# Minibinder substitutions against cyclic pyranopterin monophosphate synthase

The target was bacterial cyclic pyranopterin monophosphate synthase.

Target sequence: MNDTDRKPTRMVDVGEKDITFRRAVASGSIRVGRTVRKAIDAGKIPKGNVLEVARVAGIMAAKQTAALLPLCHPLPIEAVSLHLETDDETVRVHAEVRTHARTGVEMEALVAVSVACLTVYDLCKSLPEGQSAVIETIRLKEKSGGAGGHFVFPGSSGKGDGPCDSRS

Starting binder: SNYDIEISEKDLQKLMKKAEEFWKEVEKLMKNGKPLSEKEIEKLEKMFAKFLKFLIKVLKKALKEAEKQQG

Structure prediction before any mutation:
Amino acid sequence: MNDTDRKPTRMVDVGEKDITFRRAVASGSIRVGRTVRKAIDAGKIPKGNVLEVARVAGIMAAKQTAALLPLCHPLPIEAVSLHLETDDETVRVHAEVRTHARTGVEMEALVAVSVACLTVYDLCKSLPEGQSAVIETIRLKEKSGGAGGHFVFPGSSGKGDGPCDSRS
Amino acid sequence: SNYDIEISEKDLQKLMKKAEEFWKEVEKLMKNGKPLSEKEIEKLEKMFAKFLKFLIKVLKKALKEAEKQQG
Repeated sequence: MNDTDRKPTRMVDVGEKDITFRRAVASGSIRVGRTVRKAIDAGKIPKGNVLEVARVAGIMAAKQTAALLPLCHPLPIEAVSLHLETDDETVRVHAEVRTHARTGVEMEALVAVSVACLTVYDLCKSLPEGQSAVIETIRLKEKSGGAGGHFVFPGSSGKGDGPCDSRS
Repeated sequence: SNYDIEISEKDLQKLMKKAEEFWKEVEKLMKNGKPLSEKEIEKLEKMFAKFLKFLIKVLKKALKEAEKQQG
């Protein structure tokens, strides 16, 4: 069978798809309020370093997601980048996942940001003000590779760079 | 053409409760500073896997709904 015989269809028949480079980017935010945000920055949250714990939890979750999906045999995730930062009242989360697989990694990216936000919530609720924290957004920003073709959306520049250009 | 994911209030509350249960167990097992036993690690892995399975189900539903609204 020719390895270049790929058909642009929905992910209906994963067993016939090639292993290709896959990339997905997701973002999330959780509004914790100014009091809690200041406590995070000052290292005053009783249950520990909120941003680092959330980063590790999100990365671990992304790596475990591939093993839990009912797809073809799992391949290891090759790269997970997860960044958290604070502003005013909010913790913002950004994840990029890259691998070679038969299916896309949009679920892994979404899981990473979701787990990070939920971890921030759980660690921050040790303060009364943290119990009102709200996950405001979870967003899939881009995905590329696989049977659905290569899609590059506004967050990746949109200048027609090649499909595997992670800068775009 | 970003997809904003909307998780129902019911599903979000269930996710937050499952996450709380997991982190409470982690905190309980680590409070004395001792290394976790292999059995304790397996318990945490099973709890985390159950949480992830539910989260994946919720995210798949929300992503499918977001795609429908985008056309």

Nothing was measured at the bench: all structures and all effects on binding are a model's predictions.

## 1. L63→G

L63→G ranked far worse than the starting design. In the binder's second helix, L63 had only grazed target E106, M107, L110 and L140. Glycine made no steady contact, and binder Y3 lost its packing and backbone hydrogen bond with target L140. Glycine may also have loosened the helix.

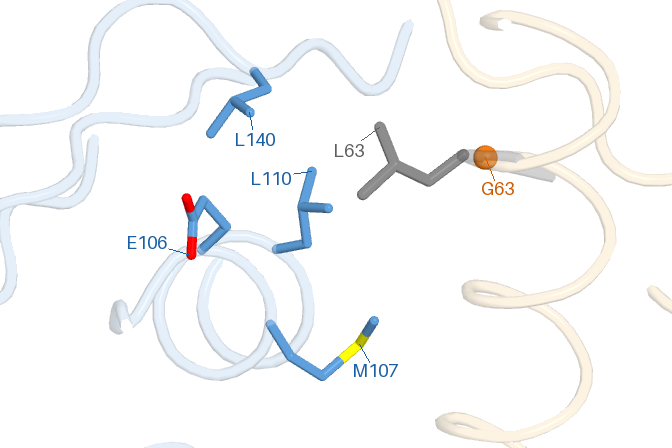
L63→G near target E106, M107, L110 and L140, with the old side chain gray, the new one orange and target residues blue. In every panel, a dashed line is a polar contact in that particular model; a bond that most other predictions lack is treated as absent in the text.

## 2. W23→H

W23→H underperformed the starting design in silico. On the first helix, tryptophan had packed against target V53, T119 and D122. Histidine kept only D122, adding a hydrogen bond to it. Elsewhere, binder L12 gained target I135 while binder F51 lost target V115. The smaller ring probably covered too little surface.

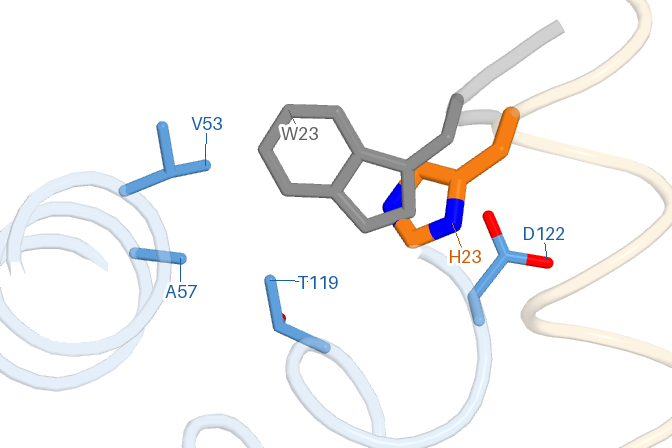
W23→H with target V53, A57, T119 and D122.

## 3. L63→W

The predicted effect of L63→W was negative. Tryptophan packed against target E106, M107 and L140, which leucine had only brushed. However, binder W23 lost target V53 and T119, and binder F51 lost target V115, suggesting that the bulky ring shifted the binder.

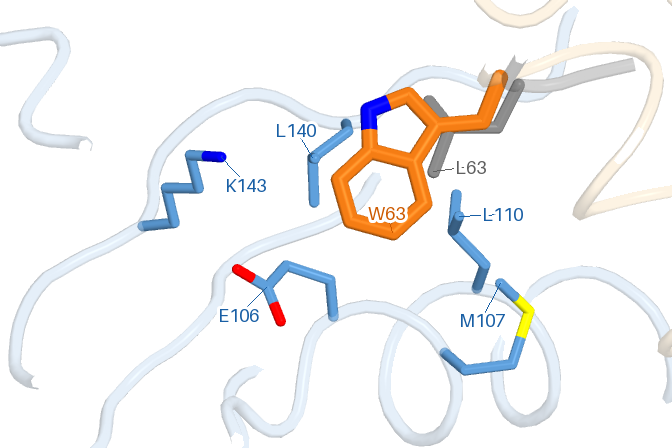
L63→W among target E106, M107, L110, L140 and K143.

## 4. E20→H

E20→H came out ahead in the prediction and became the best design so far. On the first helix, glutamate had formed a salt bridge with target K125. Histidine instead packed against target D122 and hydrogen-bonded to it. Replacing an acid with a hydrogen-bond donor plausibly suited that acidic neighbour.

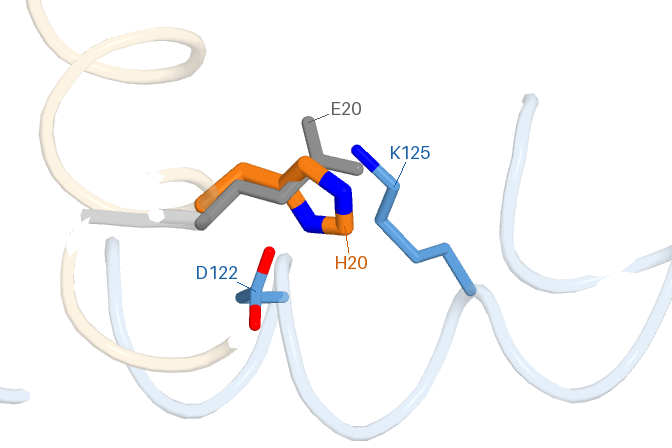
E20→H beside target D122 and K125.

## 5. I5→F

With I5→F, predicted binding was much weaker than for the best design so far. In the binder's N-terminal loop, I5 had packed against target L110 and I138, its backbone hydrogen-bonding to I138. Phenylalanine kept the packing but lost the bond, perhaps because its ring pushed the loop off the target strand.

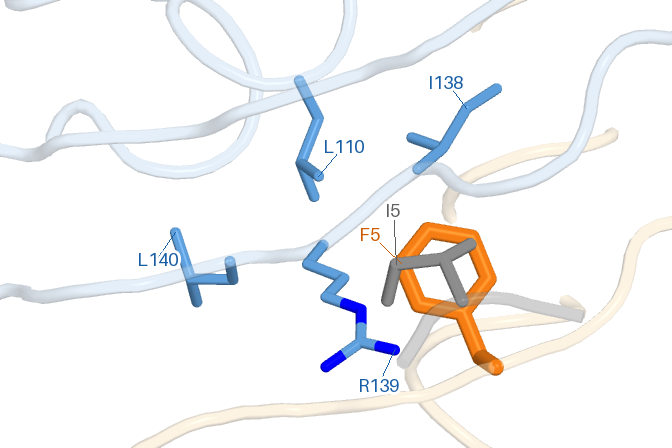
I5→F with target L110, I138, R139 and L140.

## 6. L63→V

L63→V ranked worse than the best design so far. Valine still brushed target M107 and L110 but no longer reached E106 or L140. Its shorter side chain branches next to the backbone, a shape that helices generally accommodate less well than leucine's.

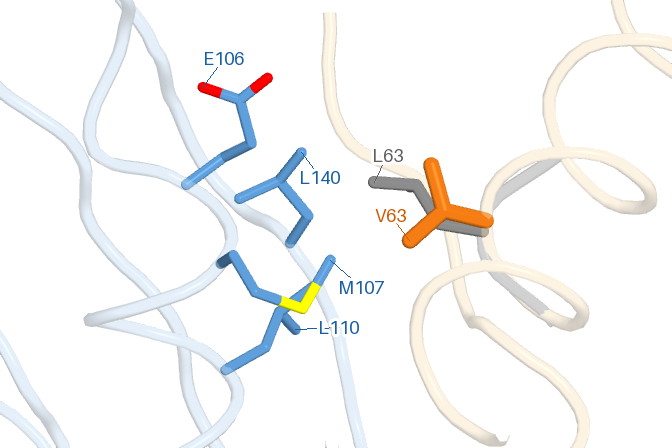
L63→V near target E106, M107, L110 and L140.

## 7. L63→R

L63→R came out behind in the prediction. Arginine packed against target E106 without forming a salt bridge and gave up leucine's light contacts with M107, L110 and L140. A charged side chain probably suited this largely nonpolar patch less well.

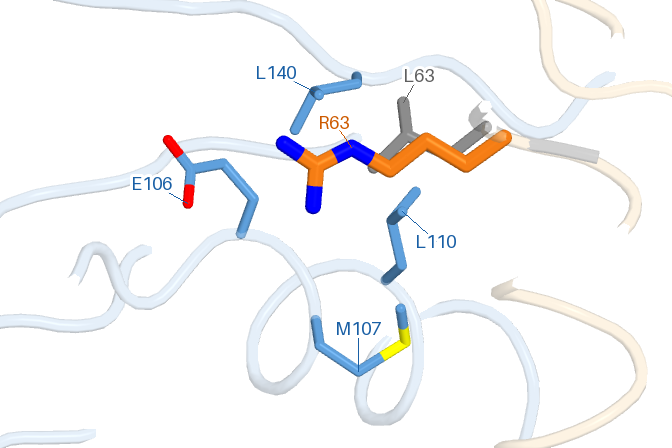
L63→R alongside target E106, M107, L110 and L140.

## 8. I5→Y

I5→Y underperformed by a wide margin in silico. The model could not place this variant reliably, so the fate of isoleucine's contacts with target L110 and I138 was unknown. Together with phenylalanine, it suggested little room for an aromatic ring.

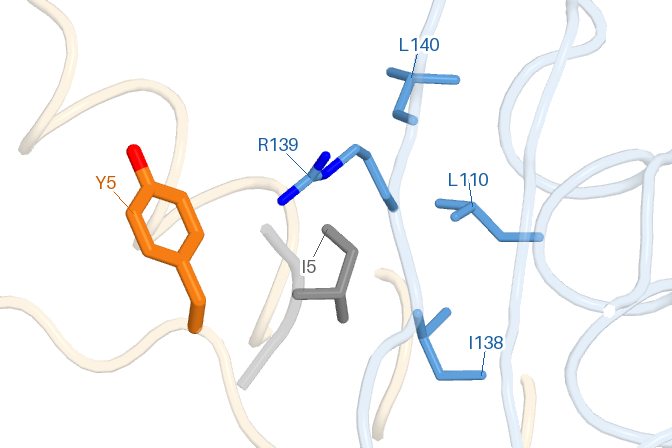
I5→Y, laid onto the earlier design's pose, with target L110, I138, R139 and L140.

## 9. L55→Y

For L55→Y, the predicted effect was strongly negative. In the middle of the second helix, leucine had rested against target V111 and S114. The variant had no dependable pose; tyrosine was probably too long for this close helix-to-helix fit.

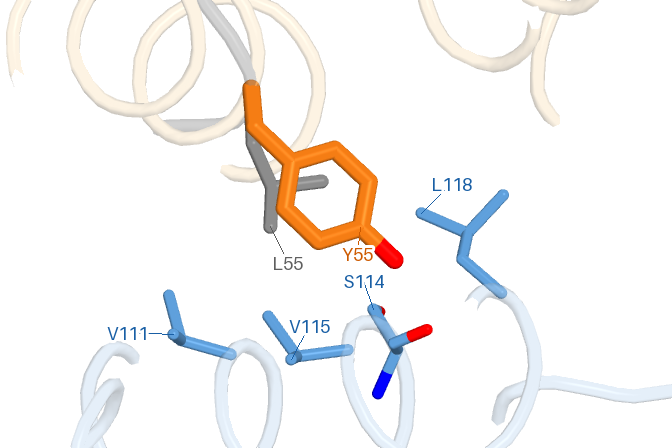
L55→Y, laid onto the earlier design's pose, with target V111, S114, V115 and L118.

## 10. L15→W

L15→W ranked far worse. From the first helix, L15 had met target L118 in a leucine-to-leucine contact. With tryptophan the binder's placement became uncertain, so crowding was a plausible but unconfirmed cause.

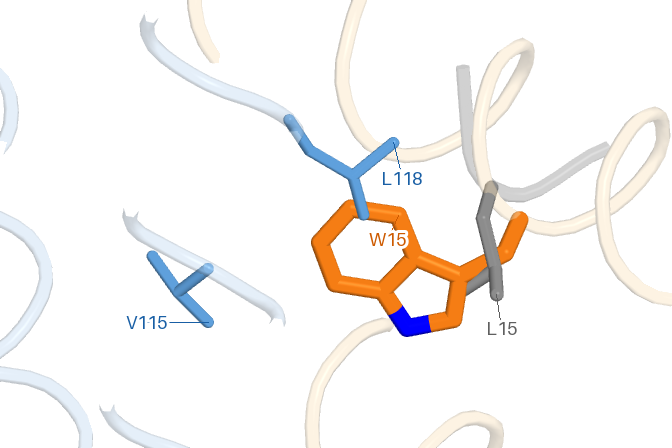
L15→W near target V115 and L118.

## 11. L63→Q

Predicted binding was much weaker with L63→Q. Glutamine still grazed target M107, L110 and L140, and binder I56 gained packing on target M107. A polar amide may have been unwelcome here, but the contacts did not explain so large a drop.

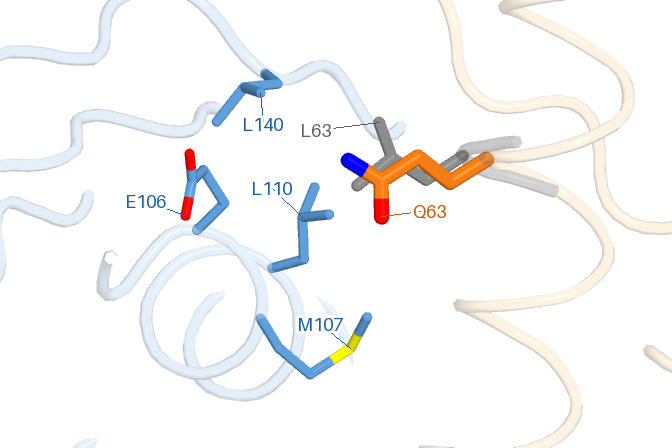
L63→Q with target E106, M107, L110 and L140.

## 12. H20→D

H20→D underperformed the best design so far in silico. Aspartate restored the salt bridge to target K125, but replaced histidine's hydrogen bond to target D122 with a close approach of like charges. A new salt bridge from binder E67 to target K143 did not rescue it. With both acids trailing histidine, complementing D122 appeared to matter more than reaching K125.

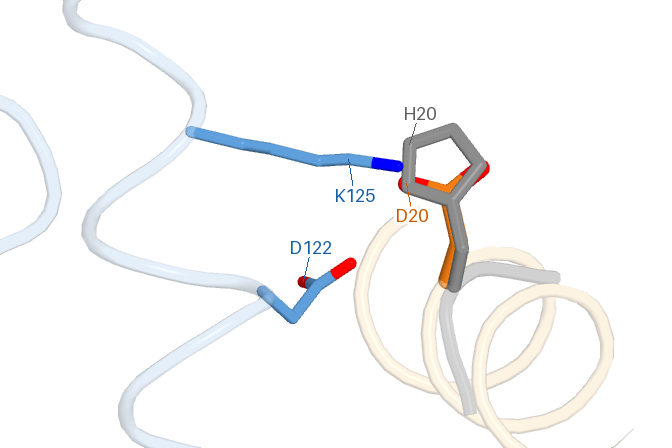
H20→D beside target D122 and K125.

## 13. W23→H

W23→H, now in the design carrying H20, again came out behind in the prediction. Histidine packed against target T119 and D122 and hydrogen-bonded to D122, but lost tryptophan's contacts with V53 and A57. Binder E67 also paired with target K143. In both backgrounds, the broad ring seemed worth more than the added hydrogen bond.

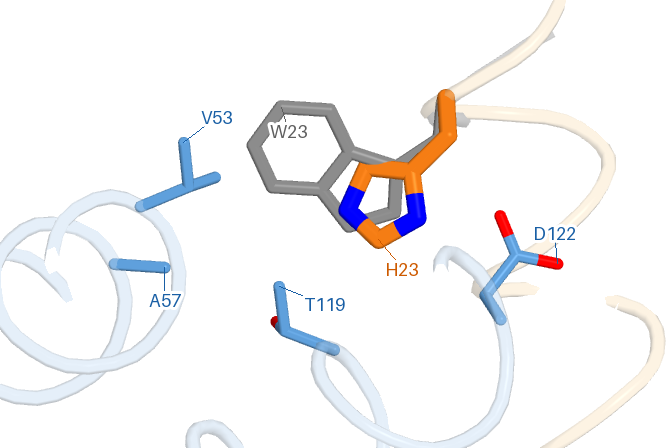
W23→H among target V53, A57, T119 and D122.

## 14. L59→F

L59→F had a strongly negative predicted effect. On the second helix, leucine had nestled against target M107, L110 and V111. Phenylalanine left the model without a reliable arrangement of the complex. Both side chains are hydrophobic, so size or shape was the likelier problem.

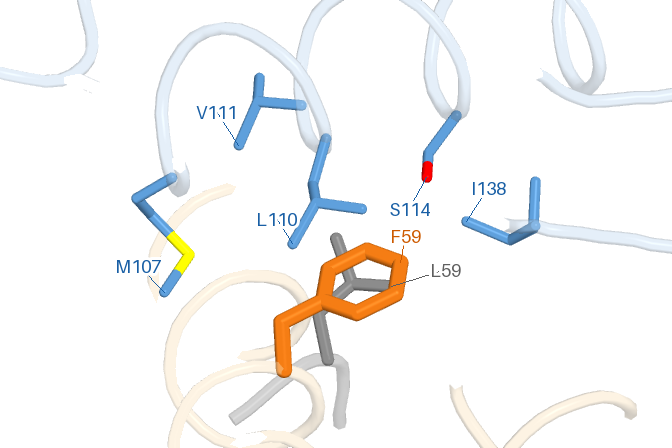
L59→F with target M107, L110, V111, S114 and I138.

## 15. L63→I

L63→I ranked far worse. Isoleucine packed against target L110 alone, losing the light contacts with E106, M107 and L140. Branching near the backbone may have hurt, though the contacts did not show why the penalty exceeded valine's. Leucine's particular shape seemed to matter beyond its hydrophobicity.

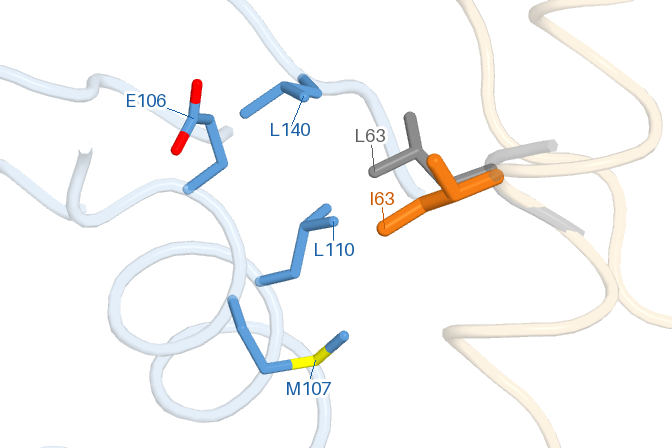
L63→I near target E106, M107, L110 and L140.

## 16. A49→W

A49→W came out far behind in the prediction. On the second helix, alanine had just reached target L68, and tryptophan packed against it. Binder I56 gained target M107, but binder I5 lost target L110. The added bulk may have disturbed the binder's seating, though these changes hardly explained the size of the loss.

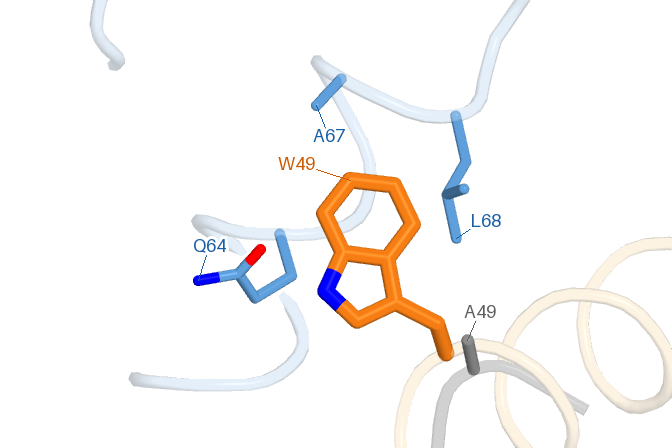
A49→W beside target Q64, A67 and L68.

## 17. N2→E

N2→E outperformed the best design so far in silico and replaced it. In the N-terminal loop, asparagine had packed against target R139, whereas glutamate lay against K141. A negative charge plausibly suited this basic strand, although E2 formed no salt bridge. Binder E67 formed one with target K143, but that pairing had also appeared in lower-ranked variants.

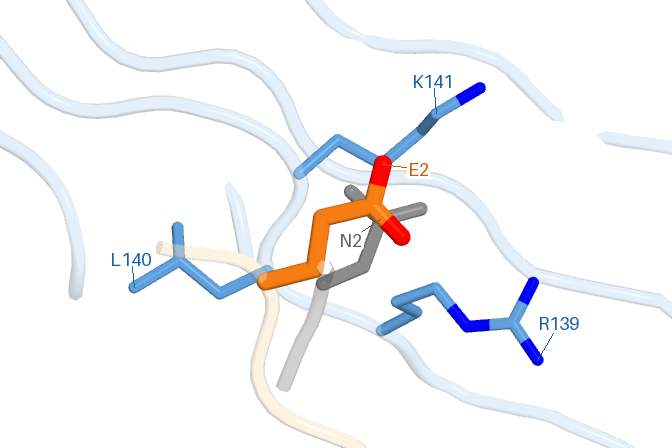
N2→E with target R139, L140 and K141.

## 18. F48→I + F51→V + K60→P + L63→F

Predicted binding was far weaker with F48→I + F51→V + K60→P + L63→F. Along the second helix, F48 had packed against target A61, F51 against V115 and L118, and K60 against M107, while L63 had lightly touched its patch. No trustworthy pose emerged. Removing two aromatic rings, putting proline in a helix and enlarging position 63 could each have hurt, but their effects could not be separated.

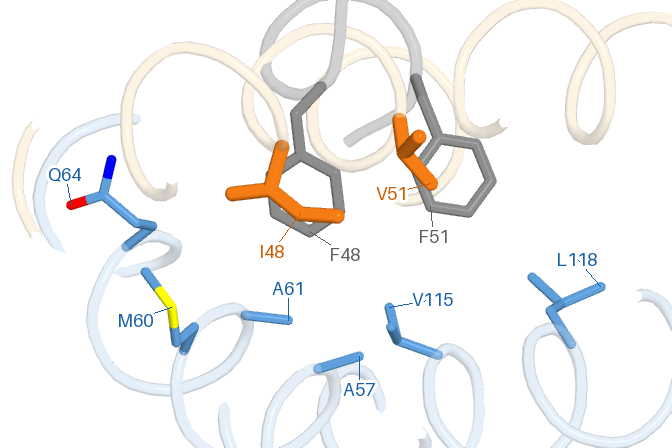
F48→I and F51→V with target A57, M60, A61, Q64, V115 and L118.

## 19. A19→I + E27→L + K60→M + E67→K

A19→I + E27→L + K60→M + E67→K ranked better than the best design so far and was kept. On the first helix, I19 packed against target L118, which alanine had only skimmed, and L27 traded a salt bridge with target K47 for packing against it. On the second, binder M60 kept lysine's contact with target M107, while K67 replaced the salt bridge to target K143 with a like-charge approach. Extra nonpolar contact may have outweighed the lost charge pairs, but no substitution could be credited alone.

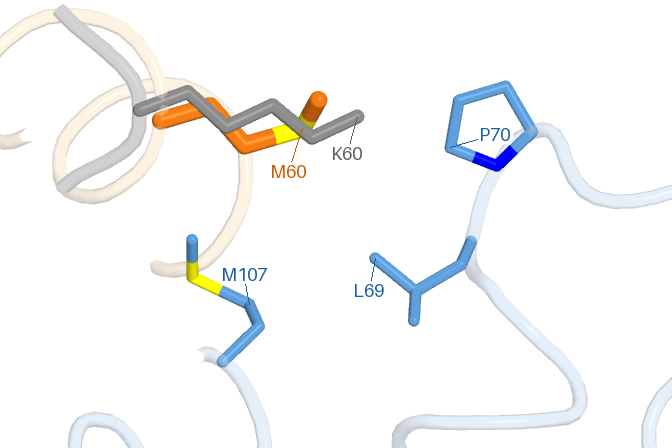
K60→M near target L69, P70 and M107.

## The final design

The last variant was the best overall, carrying N2→E + A19→I + E20→H + E27→L + K60→M + E67→K. It ranked far better than the start, and its interface was predicted with confidence.

Final binder: SEYDIEISEKDLQKLMKKIHEFWKEVLKLMKNGKPLSEKEIEKLEKMFAKFLKFLIKVLMKALKEAKKQQG

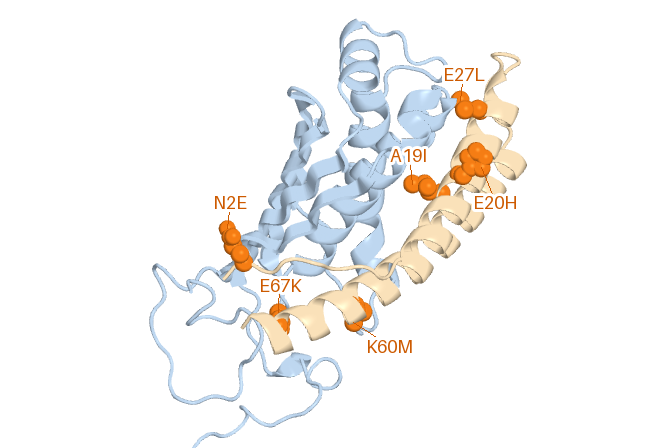
The whole final complex, with the target pale blue, the binder pale orange and side chains that differ from the start as orange spheres.

## What this target wants from a binder

The predictions favored a closely fitted nonpolar face against the target's helices: binder L15 on target L118, L55 on V111 and S114, and L59 on M107, L110 and V111. Binder F48, F51, L52 and I56 extended that face, though none was tested alone. Leucine was preferred to every alternative tried at binder position 63, despite its light contacts.

On the first helix, the model favored tryptophan at 23 to span target V53, A57, T119 and D122, and histidine at 20 to hydrogen-bond to D122. In the loop, it favored glutamate at 2, near target R139 and K141, and isoleucine at 5. The backbones of binder Y3 and I5 paired with target L140 and I138, while binder D4 formed a salt bridge to R139. Binder I19, L27, M60 and K67 were supported only as a set.

The predictions argued against aromatic rings at binder positions 5, 15, 49, 55 and 59, a smaller ring at 23, an acid at 20, and substitutions that loosen the loop's backbone pairing with the target strand.